The binder, a nanobody, covers a patch of a DUF6894 domain-containing protein from Microvirga where nonpolar side chains from a helix and neighbouring strands meet, bordered by loops and a lysine.

Target: MPRYYIDVRSHFGRKEDVDGVELPDVATAKTEALRLGENLLEGCAGLSPDYSSQIVIEIVDEELRPVLAIPYAEITKQSQPVS

Starting nanobody: QVQLQESGGGLVEAGGSLRLSCLGSGLISIFDEMGWFRQAPGKEREFVASINVKYGSTNYADSVKGRFTISRDNAKNTVYLQMSSLKPEDTAVYYCAGEDDVWNSVWGQGTQVTVSS

Predicted structure:
Amino acid sequence: MPRYYIDVRSHFGRKEDVDGVELPDVATAKTEALRLGENLLEGCAGLSPDYSSQIVIEIVDEELRPVLAIPYAEITKQSQPVS
Amino acid sequence: QVQLQESGGGLVEAGGSLRLSCLGSGLISIFDEMGWFRQAPGKEREFVASINVKYGSTNYADSVKGRFTISRDNAKNTVYLQMSSLKPEDTAVYYCAGEDDVWNSVWGQGTQVTVSS
């Protein structure tokens, strides 16, 4: 299985995924990243928008090339219960 | 789960210094990053400083660079914020926080810092 690295810029700064995870495709890696992203939203409650708007998840492949970026706005859409 | 407790807040004159401490109830090595945030009355919580728990690299908000220093003492399971050249605009509740490897945040209860002119 391909290995993906799920990096993040959080309200504490940039953090790289050193070990990575074996997942079958980018779509599965995105699903996993969004699941982890729910934790970021809880941690950001009450923070200035200047800090939370800089949050991004970056999925990187085995050749260390960015293959997907998930910005804060996309994370918040997935967690909002209002349809 | 690790709980975080701040101490060292108080009243200090402008130009003065304070050192805040953040003690973990369990090993703080479960966090990748630890840091300090602050919230003044009527304002949103803002970032102050952070430290990578393993490697010791630090980040600071522009408003505190050169005046505040974050540090860690592994033997005491504690993170510190040394504040110098304090200004009235530094008045806030200061929160200690940690972020673990699945991006959860743990927050302390806060300690009041008041800087009088």

Numbering runs sequentially along each chain, without an antibody scheme. At the start, binder Trp103 rests against target Ile6, Val8, Leu36, Gly37, Leu40 and Ile57. Several binder residues surround target loop residue Phe12, while the framework meets the target's Gly46–Ser48 loop.

All structures and outcomes come from comparing computer-predicted interfaces, not from measurement. Each round mutates the incumbent, the best design so far. Residues belong to the binder unless marked as the target's.

## Round 1

Problem: What do V102H, W103N and N104T do in CDR3?

Solution: They are predicted to impair binding severely, so the starting design stays. Val102 and Asn104 originally hydrogen-bond to target Asn39, and the variant has no reliable pose. Small, polar asparagine probably replaces tryptophan's nonpolar surface poorly.

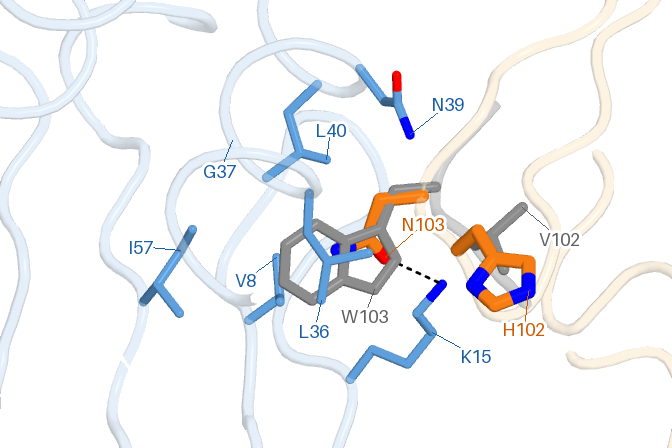
W103N and V102H (old side chains gray, new orange) near target Leu36, Asn39 and Leu40 (blue). Throughout, dashed lines are the polar contacts of just the one model drawn; some don't hold up in repeat predictions, and the text doesn't count them.

## Round 2

Problem: How does G35R in CDR1 fare with A97I and S105Y in CDR3?

Solution: The set is predicted to be very damaging. Gly35 and Ala97 lie beside target Phe12, and Ser105 hydrogen-bonds to target His11. Three larger residues may crowd this loop, though their placement is uncertain.

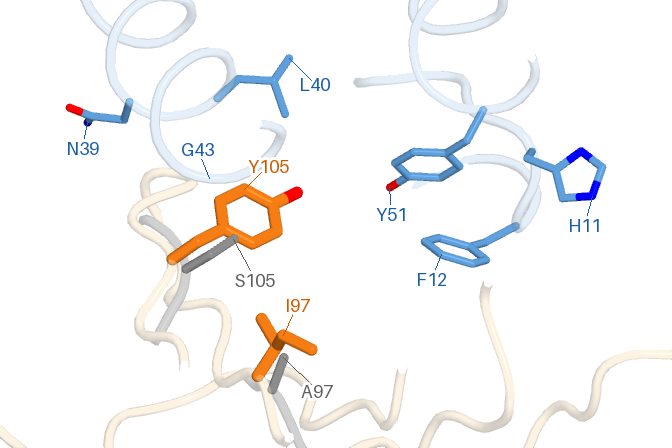
S105Y and A97I near target His11 and Phe12.

## Round 3

Problem: What follows from E33D in CDR1 with W103Y and N104G?

Solution: Predicted binding is greatly impaired. The original residues touch target Phe12, the nonpolar patch and target Asn39, respectively; their replacements cannot be placed confidently. An aromatic ring alone may not suffice at 103.

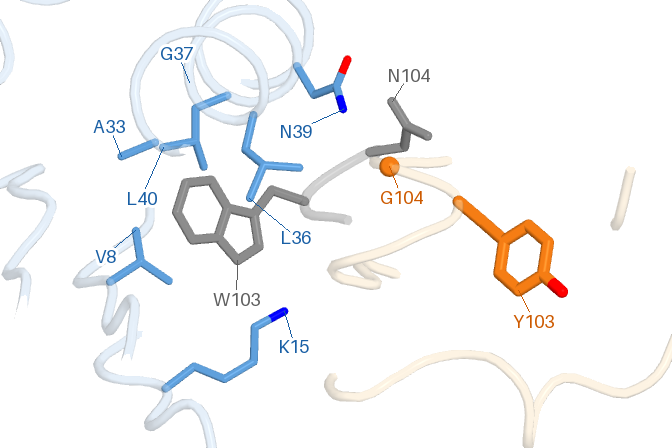
W103Y and N104G near target Leu36, Asn39 and Leu40.

## Round 4

Problem: What happens with M34L in CDR1 and E99R and D100E in CDR3?

Solution: They are predicted to be highly damaging, leaving no dependable pose. Glu99 hydrogen-bonds to target Ser10 and forms a salt bridge with target Lys15, so arginine plausibly turns attraction into repulsion.

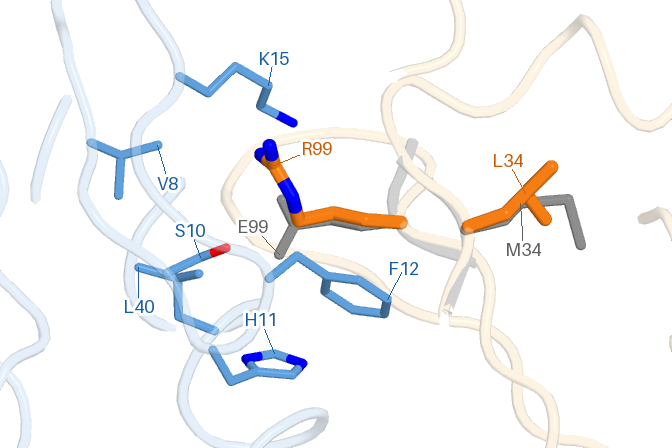
E99R and M34L near target Ser10, Phe12 and Lys15.

## Round 5

Problem: How do D32S, N59I and N104H, one per CDR, fare?

Solution: A large impairment is predicted. Asn59 has no steady partner, but Asp32 pairs with target Lys15 and Asn104 with target Asn39. The new contacts are unresolved; losing those polar pairings may be the cost.

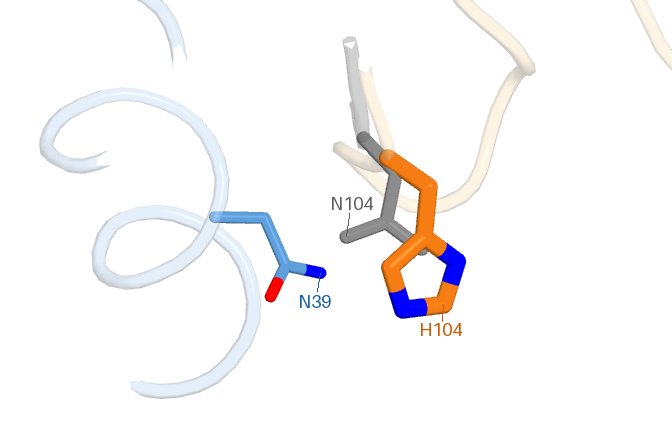
N104H beside target Asn39.

## Round 6

Problem: What does S50L in CDR2 do alongside W103M and N104Q?

Solution: The trio is predicted to be strongly damaging, and no clear pose emerges. Leucine cannot reproduce the Ser50 hydrogen bond to the target's Phe12 backbone, and flexible methionine lacks tryptophan's broad face. Either could matter.

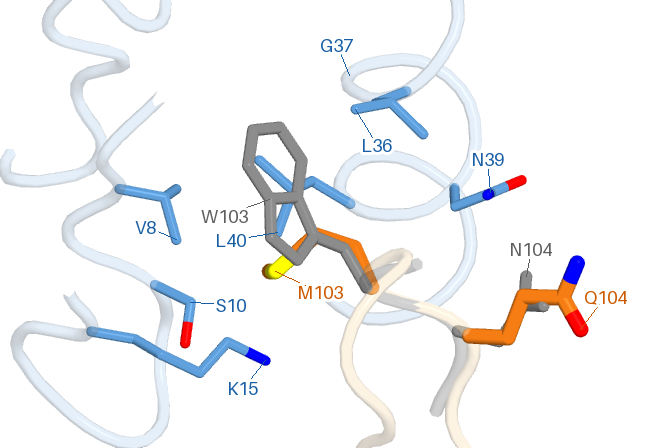
W103M and N104Q near target Val8, Leu36 and Asn39.

## Round 7

Problem: What comes of D32N, V102R and W103L?

Solution: They are predicted to impair binding sharply. The charge facing target Lys15 disappears, and both residues resting on target Leu36 change. With no trustworthy pose, poorer packing remains an inference.

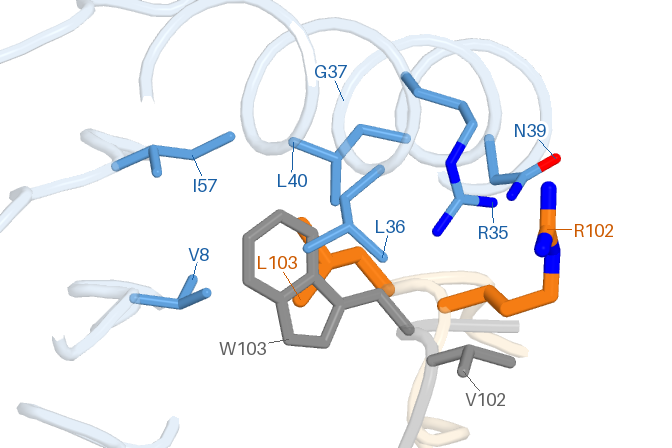
W103L and V102R near target Arg35, Leu36 and Leu40.

## Round 8

Problem: How do E33R, N104Q and S105H affect the design?

Solution: They are predicted to improve binding, and all three enter the new incumbent. Where Glu33 simply touches target Phe12, Arg33 adds hydrogen bonds to target Ser10 and the backbone of target Phe12 and Gly13. His105 keeps the bond to target His11 and also nestles against target Phe12, Leu40 and Gly43. Gln104 still touches target Asn39 but loses the hydrogen bond, and Glu99 and Asp100 also give up one each. Wider coverage of the target's Phe12 loop plausibly outweighs these losses.

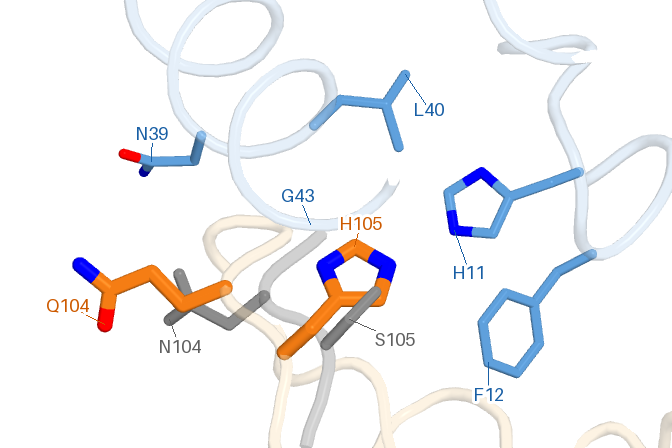
S105H and N104Q near target His11, Phe12 and Asn39.

## Round 9

Problem: What do E99V, D100A and V102T do in CDR3?

Solution: They are predicted to be very damaging against the incumbent. There, Glu99 touches target Phe12, Asp100 grazes target Lys15 and Val102 meets target Leu36. The variant's pose is uncertain, but removing two acids near a lysine may contribute.

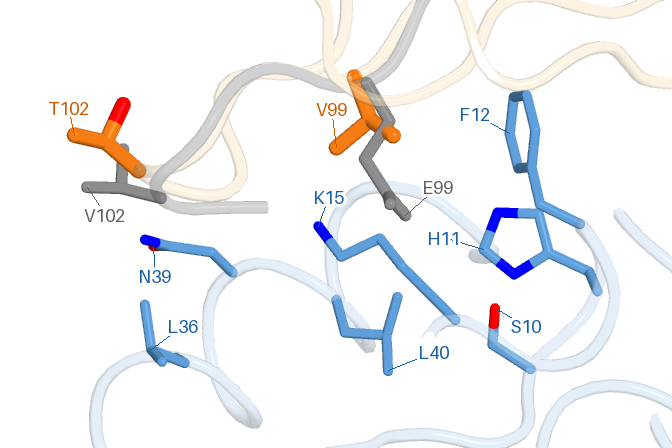
E99V and V102T near target Phe12, Lys15 and Leu36.

## Round 10

Problem: What results from E99R, W103L and Q104L?

Solution: Modelled binding is severely impaired, with no settled pose. Positive charge near target Lys15 and a smaller side chain on the nonpolar patch are both plausible causes.

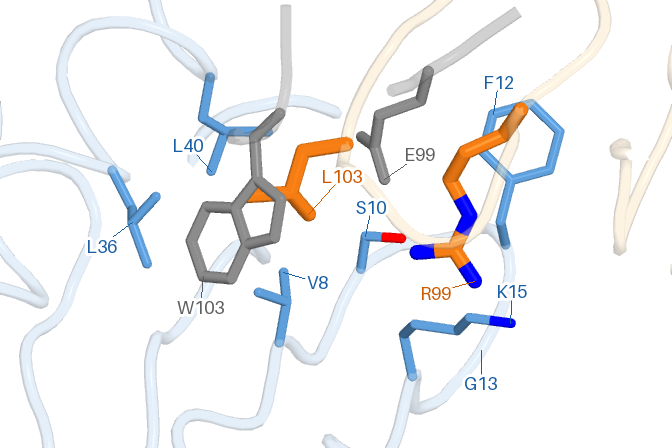
W103L and E99R near target Phe12, Lys15 and Leu36.

## Round 11

Problem: How does G35P combine with D101N and Q104N in CDR3?

Solution: The combination is predicted to be highly damaging. Gly35 and Asp101 only brush the target, while Gln104 touches target Asn39. Lacking a reliable new pose, these contacts explain little; proline might distort the binder's backbone.

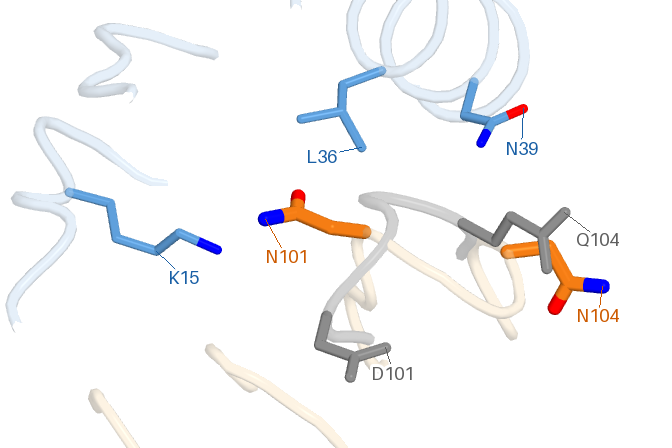
D101N and Q104N near target Lys15, Leu36 and Asn39.

## Round 12

Problem: What happens when D32L joins K54R and Y55S in CDR2?

Solution: Binding is predicted to be greatly impaired. Leucine cannot keep the salt bridge to target Lys15, and serine may not reach target Val18 as Tyr55 does. The new arrangement is undetermined.

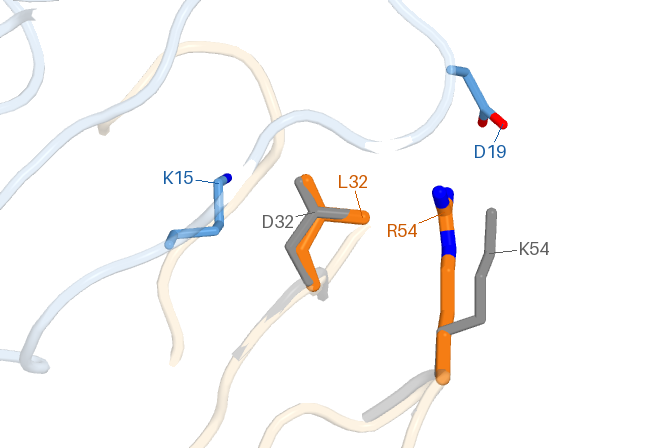
D32L and K54R near target Lys15 and Asp19.

## Round 13

Problem: What is the effect of N59V, A97V and Q104L?

Solution: They are predicted to be strongly damaging, and the variant cannot be positioned reliably. Asn59 and Ala97 adjoin target Phe12, and Gln104 adjoins target Asn39. Replacing both amides with hydrocarbons may leave nearby polar groups unsatisfied.

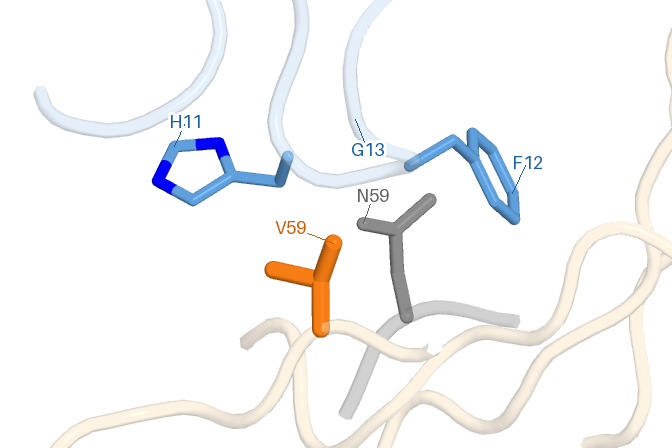
N59V near target His11, Phe12 and Gly13.

## Round 14

Problem: How do R33H, A97T and E99D fare?

Solution: They are predicted to be highly advantageous and are carried forward. His33 gives up arginine's hydrogen bonds and lies against target Phe12, Gly13 and Arg14. Thr97 and Asp99 retain contact with target Phe12, while framework Arg45 gains a backbone hydrogen bond with target Gly46. Shorter residues at 33 and 99 may seat the loop better while keeping the acid, but no mutation is tested alone.

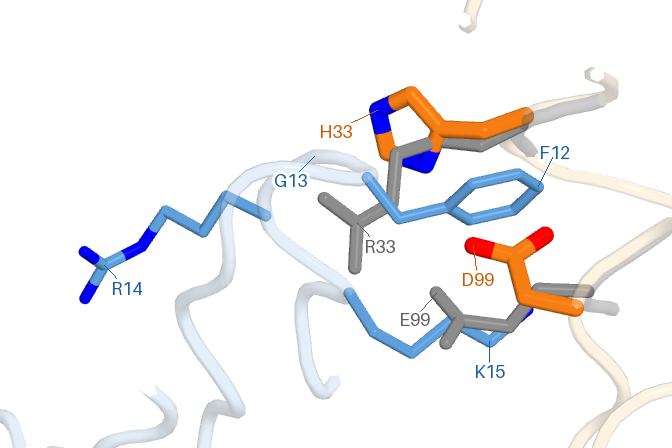
R33H and E99D near target Phe12, Gly13, Arg14 and Lys15.

## Round 15

Problem: What does S50G do with G98S and V102T in CDR3?

Solution: The set is predicted to impair binding heavily. Gly50 loses serine's hydrogen bonds to the backbone of target His11 and Phe12, Ser98 finds no steady partner, and Thr97 stops packing against target Phe12. Gains such as a Thr102 backbone bond to target Asn39 apparently cannot compensate.

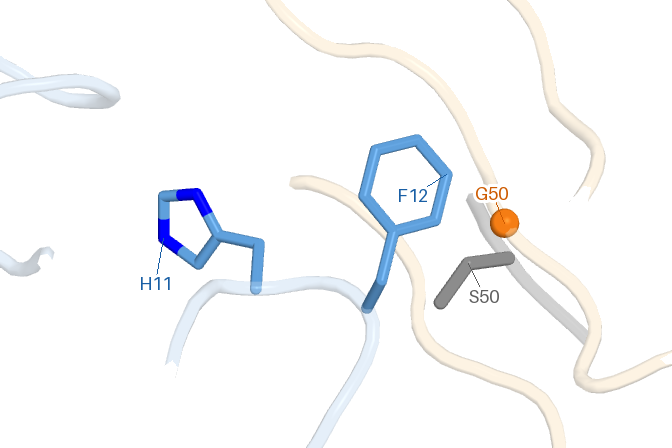
S50G beside target His11 and Phe12.

## Round 16

Problem: What follows from D32S, H33N and D99L?

Solution: They are predicted to be very damaging, so the incumbent stays. Ser32 loses the salt bridge to target Lys15, and Asn33 no longer rests on target Arg14. Leu99 touches target Phe12 and Lys15, suggesting that packing cannot replace negative charge here.

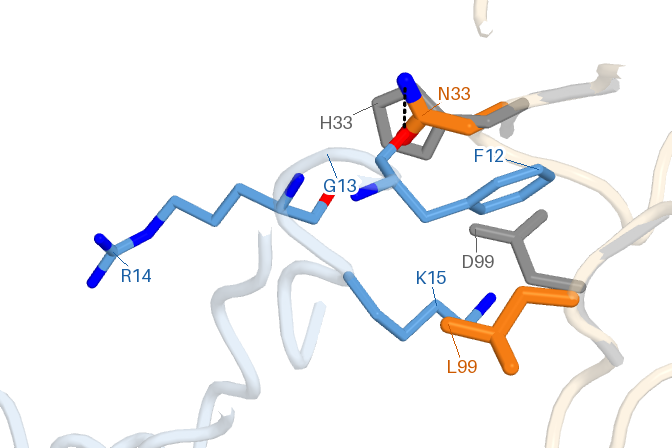
H33N and D99L near target Phe12, Arg14 and Lys15.

## What the target wants

The best design comes from round 14 and is predicted to bind far better than the start. It carries E33H, A97T, E99D, N104Q and S105H.

Final nanobody: QVQLQESGGGLVEAGGSLRLSCLGSGLISIFDHMGWFRQAPGKEREFVASINVKYGSTNYADSVKGRFTISRDNAKNTVYLQMSSLKPEDTAVYYCTGDDDVWQHVWGQGTQVTVSS

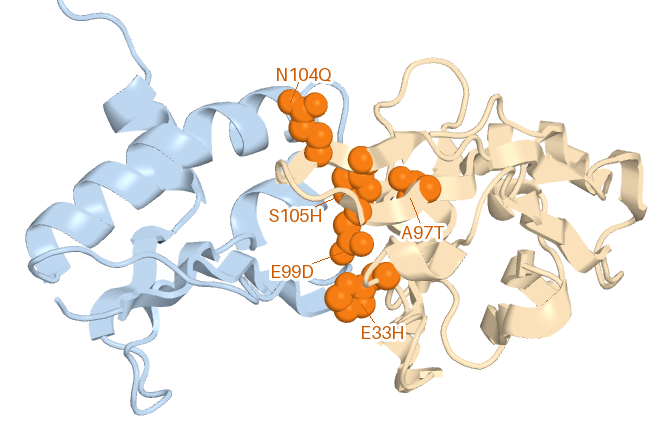
The final complex, with the target pale blue, the binder pale orange and side chains changed from the start as orange spheres.

Because mutations always come in groups, preferences at single positions are inferences. The predictions favor tryptophan at 103 on the nonpolar patch, and a close surround for target Phe12: rings from His33, Phe37, Phe47 and His105, with compact, polar Thr97 and Asp99. They favor acids at 32 and 101 for target Lys15, a small hydroxyl at 50 and an amide at 59 for the target's loop backbone, and glutamine at 104 for hydrogen bonds to target Asn39 and Glu42. Framework Glu44, Arg45 and Trp107 hold target Leu47.

The predictions disfavor combinations that shrink Trp103, remove negative charge at 32 or 99, or replace Gly35, Ser50 or Val102.